# Nanobody mutations at the interface with a Sphingopyxis DUF6894 protein

The target is a DUF6894 domain-containing protein from Sphingopyxis.

Target sequence: MPQYFFNTSNGSPHIDDAGMELPDISAARREAIRYGGSLLSDDPEMVMQDNGLRIDVVDEAGSRCFAVRVTIED

Starting nanobody, numbered sequentially rather than by an antibody scheme: EVQLVESGGGLVQAGGSLRLSCAASGSFSHRLSQRWYRQAPGKQRELVASITLFGRTKYVDSVKGRFTISRDNAENTLYLQMNSLKPEDTAVYYCWDKVFLLGDAEYWGQGTQVTVSS

This is the structural model for those sequences.
């Protein structure tokens, strides 16, 4: 089963060394959204105006598959 | 699975300092946040300090300016620096870790005793 890495940032990066085995990129997209939701629920202030939350999903080869971004627009 | 082990507790005189450590073992999938709680005899467990994934900290009012929560991600260890200790700080201190693993999961340490004598 493919492995995906969920690297997070709000201006300061946090690299995912563990990864998660998921059947395909659609599953990885859903997990990235759920992870972002859990992060926001845990600390809603992490999406400060200038930083926002970004999750970069990377495959085993190190290639970026997609990103999830959460920001507040004034 | 995550296991948390606290250390650094003990007996100290009022005004003294202690540094608590919480070593995490096992595989962390995706951390959400970490906390220190404490429970004094006959009281409910209370939040002392928290730190988020990106390092934002919060403290209960009674410890602000005296306690500092910090984390060493390379060593997978959470710290609580406790300065200007008071008898009221006497409690069992617990570390707490929340991770994302196909949903949220919480882990507790076994606790370390801190006793502050006057």
């Amino acid at each position: 089963m493919p492995q995906y890495f969920f690297n997070t940032s709000n201006g300061s990066p946090h690299i995912d060394d563990a990864g998660m085995e998921l059947p395909d990129i659609s599953a990885a997209r859903r997990e990235a959204i759920r992870y972002g939701g859990s992060l926001l629920s845990d600390d809603p202030e992490m999406v400060m105006q200038d930083n926002g939350l970004r999750i970069d999903v990377v495959d085993e080869a190190g290639s970026r598959c997609f990103a999830v971004r959460v920001t507040i627009e004034d | 699975e995550v296991q948390l082990v606290e250390s650094g507790g003990g007996l100290v005189q009022a005004g003294g300092s202690l540094r608590l450590s919480c070593a995490a073992s096992g595989s962390f999938s995706h951390r959400l946040s970490q906390r220190w709680y404490r429970q004094a005899p006959g009281k409910q467990r209370e939040l002392v300090a928290s730190i988020t994934l990106f390092g934002r900290t919060k403290y209960v009012d009674s410890v602000k300016g005296r306690f500092t929560i910090s984390r060493d991600n390379a060593e997978n260890t959470l710290y609580l620096q406790m300065n200007s200790l008071k008898p009221e700080d006497t409690a069992v201190y617990y570390c707490w870790d929340k991770v994302f693993l196909l949903g949220d999961a919480e882990y507790w340490g076994q606790g370390t005793q801190v006793t502050v004598s006057s």

Nothing here is measured in a laboratory: every structure and every outcome is a computed prediction.

## The CDR loops and the interface rim

Due to Ser29→Thr, Phe54→His and Asp104→Val in the binder, the predicted interaction is essentially undisturbed. In CDR2, Phe54 lies against target Thr8, Ser9, Asn10, Met46 and Leu53. Histidine gives up the hydrophobic partners but hydrogen-bonds to target Thr8 and rests against Asn10 and Ser12. In CDR3, Val104 loses the hydrogen bond to target Ser38, while Lys98 gains a salt bridge to target Asp42. Binder position 29 remains peripheral. These changes may offset one another, and the starting design remains the baseline.

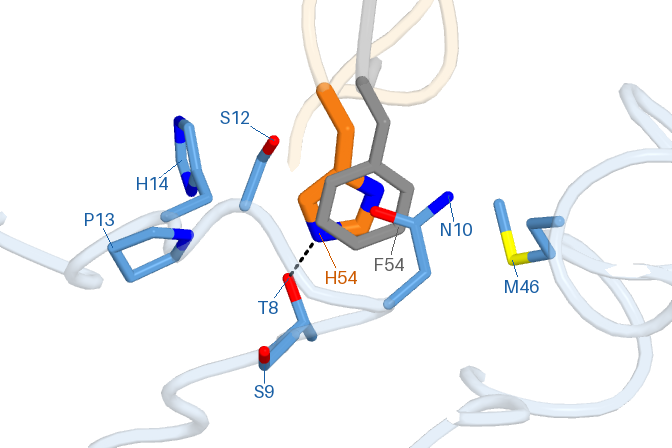
Binder Phe54→His, with the old side chain in gray, the new one in orange, and target residues including Thr8, Asn10, Ser12 and Met46 in blue. The close-ups each come from a single predicted structure, whose polar contacts are dashed; only those that persist from model to model count as bonds in the text.

For the candidate with Arg35→Asn and Leu102→Phe, the predicted effect on binding is neutral. Binder position 35 makes no lasting target contact in either form. In CDR3, Leu102 only grazes target Met20, Glu31 and Arg34, and phenylalanine finds no stable partner. Neither mutation is kept.

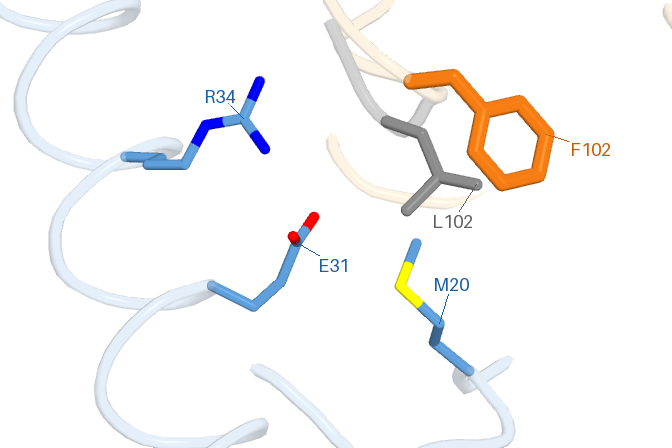
Binder Leu102→Phe with target Met20, Glu31 and Arg34.

In the Ser29→Leu variant, the modelled interaction is preserved. This CDR1 serine brushes target loop residues Asp16 and Ala18, and leucine brushes only Ala18. The extra hydrophobic bulk apparently finds little to bury, and the baseline stands.

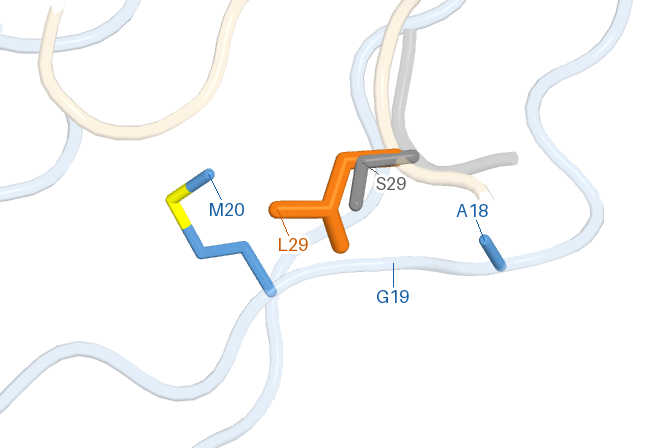
Binder Ser29→Leu with target Ala18, Gly19 and Met20.

The complex bearing Leu32→Pro is predicted to be about as tight as the baseline. Leu32, in CDR1, sits against target helix residues Tyr35, Ser38 and Leu39, and proline retains the last two. Binder Arg31 loses its backbone hydrogen bond to target Tyr35, but added packing around target Asp42 and Asp43 may compensate. Leucine stays.

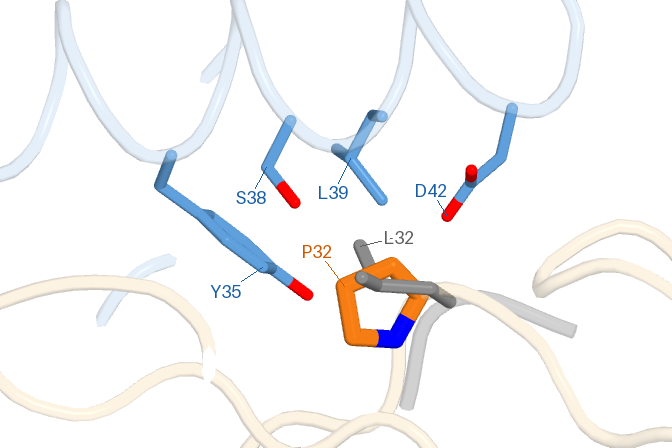
Binder Leu32→Pro with target Tyr35, Ser38, Leu39 and Asp42.

## The target's helical face and acidic patch

Swapping in Phe54→Glu and Arg56→Lys gives a weaker predicted binder. In the baseline, Arg56 of CDR2 forms a salt bridge with target Asp43 and leans on Glu45. The candidate cannot be placed reliably on the target, so its contacts offer no explanation. A carboxylate may be poorly suited to the partly hydrophobic site of Phe54, but the two mutations cannot be separated, and both are dropped.

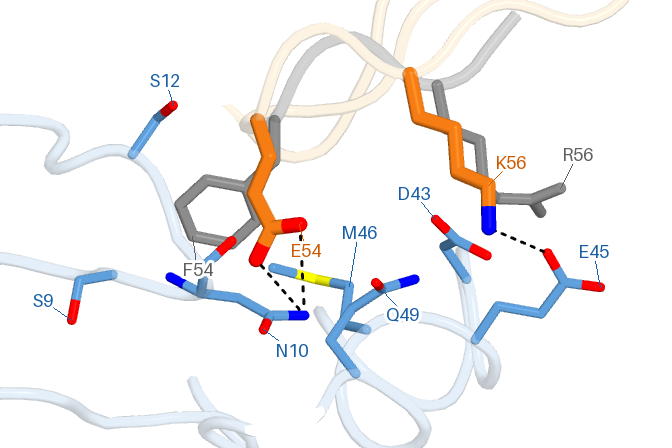
Binder Phe54→Glu and Arg56→Lys with target residues including Asn10, Asp43, Glu45 and Met46.

Due to Arg56→Tyr and Asp104→Asn, the predicted interaction is undermined. Asn104 keeps the hydrogen bond to target Ser38, whereas Tyr56 only skims target Asp43 and Gln49. Losing a positive charge beside this acidic patch is a plausible cause, although some CDR1 and CDR3 contacts also disappear. The baseline is unchanged.

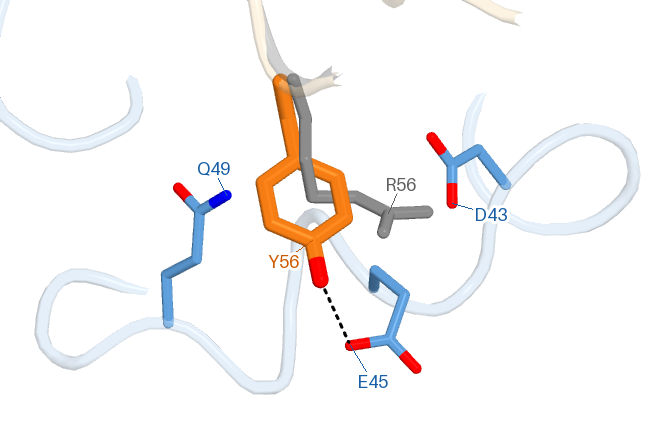
Binder Arg56→Tyr with target Asp43, Glu45 and Gln49.

For Ser33→Lys with Phe100→Val, the computed effect on binding is neutral. In CDR1, Lys33 replaces a hydrogen bond to target Asp42 with a salt bridge. In CDR3, Phe100 covers target Arg34, Tyr35 and Ser38, while the smaller valine keeps Ser38 and bonds to Arg34 through its backbone. The new charge pair may balance the lost aromatic packing. Neither mutation is carried forward.

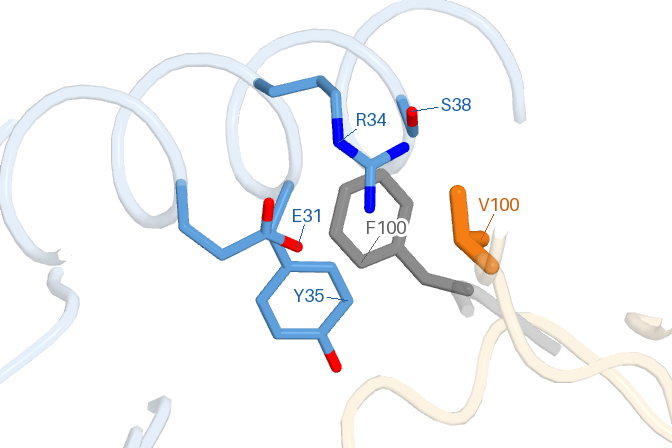
Binder Phe100→Val with target Glu31, Arg34, Tyr35 and Ser38.

In the variant with Ser29→Gly, Leu32→Ser and Arg56→Trp, the modelled interaction is weakened. Gly29 has no persistent contact, and Ser32 trades leucine's packing along the helix for a hydrogen bond to target Asp42. Trp56 cannot form the salt bridge and scarcely reaches target Asp43. Lost packing and lost charge could both contribute, and the candidate is set aside.

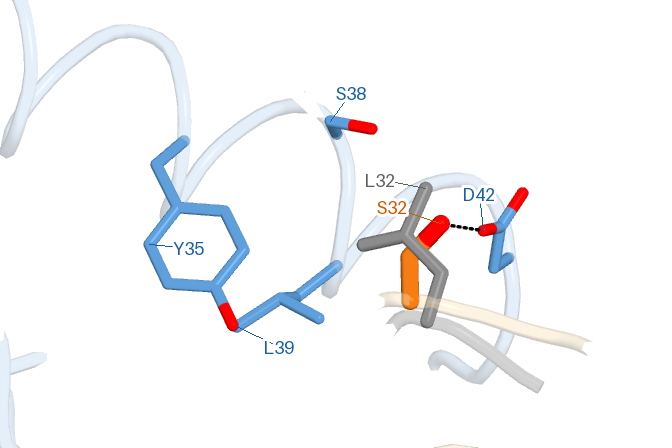
Binder Leu32→Ser with target Tyr35, Ser38, Leu39 and Asp42.

## CDR1 and the loop around target Asp16

The complex bearing Phe28→Met is expected to be about as stable as the baseline. Both side chains make only glancing contact with target Ala18, which suggests that this position contributes little. Phenylalanine stays.

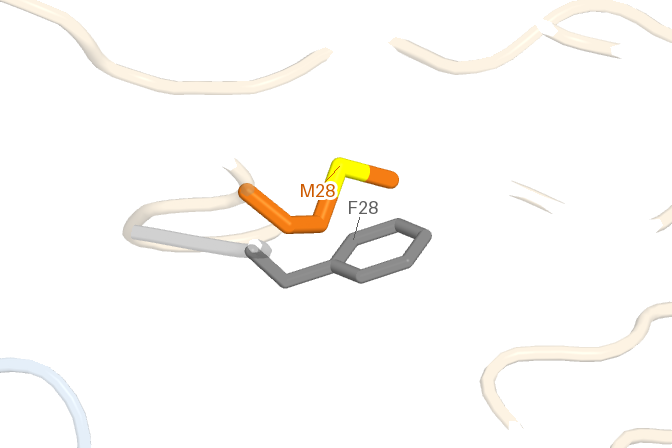
Binder Phe28→Met, with no target residue near enough to be drawn.

Swapping in His30→Arg yields a stronger predicted binder. His30 nestles against target Phe6, Met20 and Tyr35 and hydrogen-bonds to Asp16. Arginine keeps that packing, forms a salt bridge with target Asp16 and reaches the backbone of Gly19 with a hydrogen bond. Its long stem and charged tip appear to suit a site where hydrophobic residues border an acidic loop. This candidate becomes the baseline.

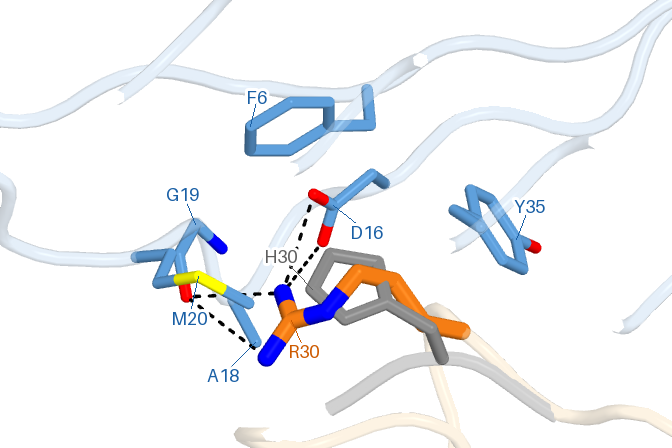
Binder His30→Arg with target Phe6, Asp16, Ala18, Gly19, Met20 and Tyr35.

## CDR3 and the surface around target Glu31

Due to Phe100→Tyr and Leu102→Phe, the predicted interaction is reinforced. Tyr100 retains the ring's current contacts with target Met20, Arg34 and Tyr35 and adds a hydrogen bond to Glu31. Phe102 now settles against target Met20, Leu22 and Glu31, where leucine only grazed Met20. Binder Lys98 also gains a salt bridge to target Asp42. Phe102 found no partner in the earlier candidate, so its packing seems to depend on its neighbors. Both mutations enter the baseline.

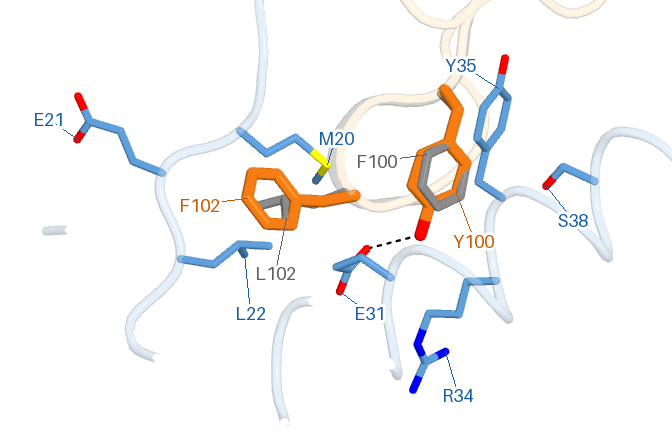
Binder Phe100→Tyr and Leu102→Phe with target residues including Met20, Leu22, Glu31, Arg34 and Tyr35.

## The surface from target His14 to Asp43

For Arg31→Lys with Leu53→Val in the binder, the predicted effect on binding is neutral. Arg31 lightly touches target Tyr35 and Leu39, whereas Lys31 contacts target His14 and forms a backbone hydrogen bond to it. Val53, in CDR2, keeps leucine's packing against target His14 and Leu39 but loses its own backbone bond to His14. The exchange appears roughly even and is not adopted.

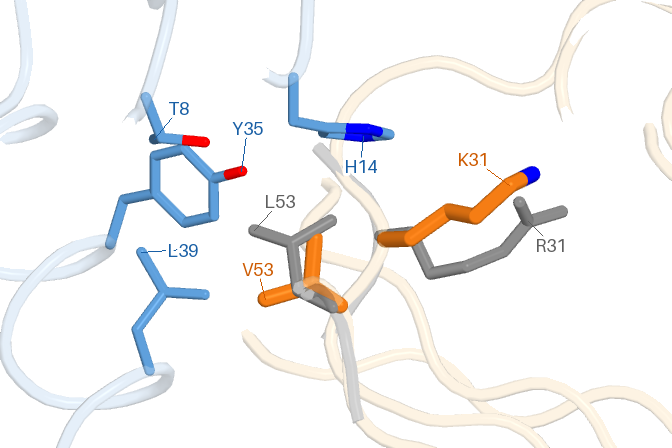
Binder Leu53→Val and Arg31→Lys with target Thr8, His14, Tyr35 and Leu39.

In the variant with binder Ser33→Thr and Leu53→His, the modelled interaction is strengthened. Thr33 maintains serine's hydrogen bond to target Asp42. His53 still lies against target His14 and Leu39, and it adds a hydrogen bond to Thr8 that a leucine side chain cannot make. That bond may explain the gain, though neither mutation is tested alone. Both are carried forward.

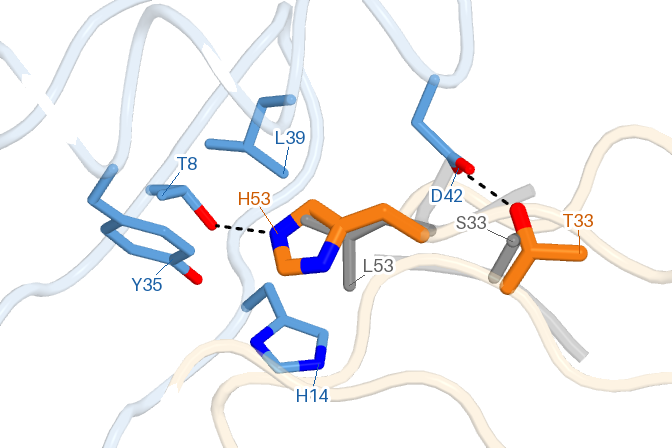
Binder Leu53→His and Ser33→Thr with target Thr8, His14, Tyr35, Leu39 and Asp42.

The complex bearing Thr52→Tyr, Phe102→Ile and Asp104→Val is predicted to be tighter than the baseline. In CDR2, Tyr52 gives up threonine's hydrogen bond to target Asp43 but spreads across both Asp42 and Asp43. Ile102 loses phenylalanine's packing, Val104 loses the bond to target Ser38, and binder Arg30 no longer rests on target Phe6 and Met20. Broader coverage of the acidic patch may help, but the contacts do not fully explain the result. All three mutations join the baseline.

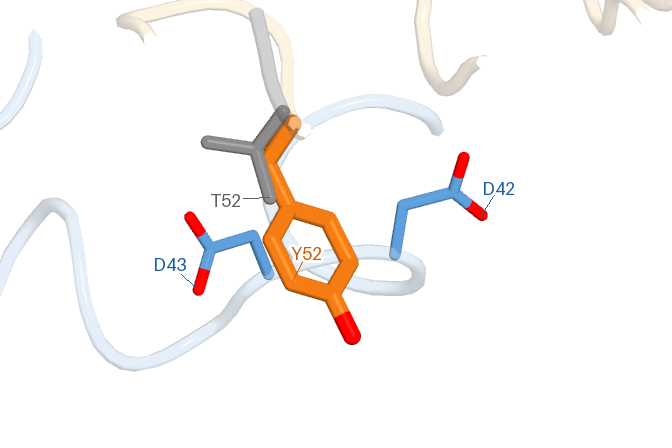
Binder Thr52→Tyr with target Asp42 and Asp43.

## The sites around target Tyr35 and Met46

Swapping in Arg30→Leu and Tyr100→Gln produces a weaker predicted binder. Leu30 contacts target Phe6, Met20, Glu31 and Tyr35 but forfeits the salt bridge to Asp16 and the bond to Gly19. Gln100 hydrogen-bonds to target Glu31 and Ser38 but lacks tyrosine's contact with Met20. The new contacts apparently do not make up for the lost charge, the lost ring or both. The baseline is retained.

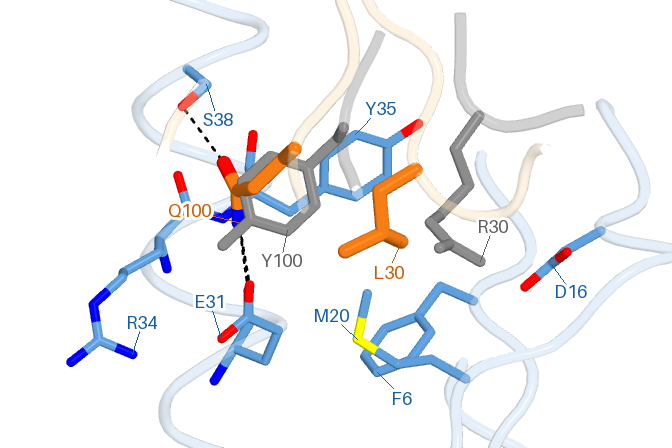
Binder Tyr100→Gln and Arg30→Leu with target residues including Phe6, Asp16, Met20, Glu31 and Tyr35.

Due to Phe54→Lys and Tyr100→His, the predicted interaction is severely undermined. Lys54 stays against target Asn10 and Met46 and bonds to the backbone of Met46, Gln49 and Gly52, but leaves target Thr8, Ser9 and Leu53. His100 hydrogen-bonds to target Glu31 and Ser38 but loses Met20. The cost of partly burying a charge at position 54, together with reduced packing at position 100, may outweigh the added bonds. Neither mutation is kept.

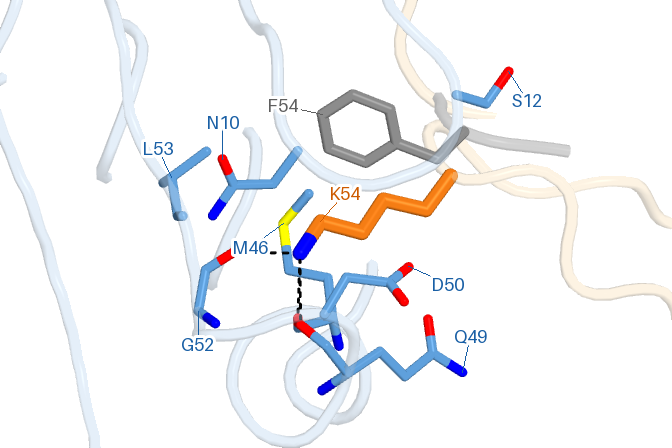
Binder Phe54→Lys with target residues including Asn10, Met46, Gln49, Gly52 and Leu53.

## The whole interface

The best design carries His30→Arg, Ser33→Thr, Thr52→Tyr, Leu53→His, Phe100→Tyr, Leu102→Ile and Asp104→Val. Its predicted binding is far better than that of the starting nanobody, and its interface is modelled with confidence.

Final sequence: EVQLVESGGGLVQAGGSLRLSCAASGSFSRRLTQRWYRQAPGKQRELVASIYHFGRTKYVDSVKGRFTISRDNAENTLYLQMNSLKPEDTAVYYCWDKVYLIGVAEYWGQGTQVTVSS

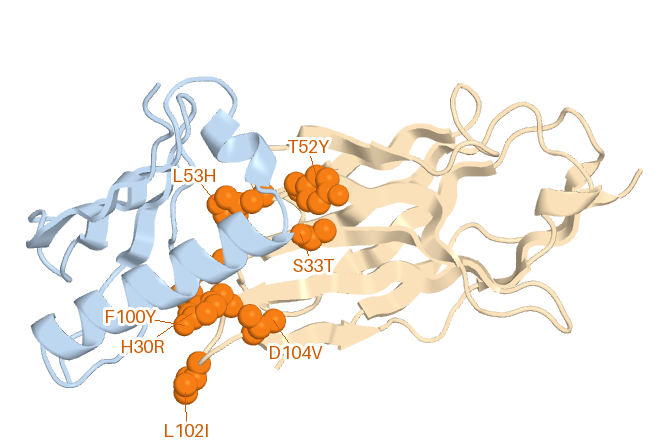
The final complex, with the target in pale blue, the binder in pale orange and the side chains that differ from the start as orange spheres.

The predictions favor a binder that meets this target's acidic residues with positive charges: Arg30 at target Asp16, Arg56 at target Asp43 and Lys98 at target Asp42. Only the benefit of Arg30 is isolated by a single mutation. They also favor hydrophobic or aromatic cover, with Leu32 on the target helix, Phe54 against target Met46 and Leu53, and Tyr52 over target Asp42 and Asp43. Rings that both pack and hydrogen-bond appear well suited, as with Tyr100 at target Glu31 and His53 at target Thr8. A small hydroxyl side chain at binder position 33 is enough to engage target Asp42.

Binder positions 28, 29, 31, 35, 102 and 104 tolerate at least some substitution. The predictions disfavor candidates that replace Arg56, put a charge at position 54, or exchange Tyr100 for a smaller polar residue, as well as those with leucine at 30 or serine at 32, although each of these changes is seen only alongside others. Extra hydrogen bonds appear to be a poor trade when they cost both aromatic packing and a good match of charges.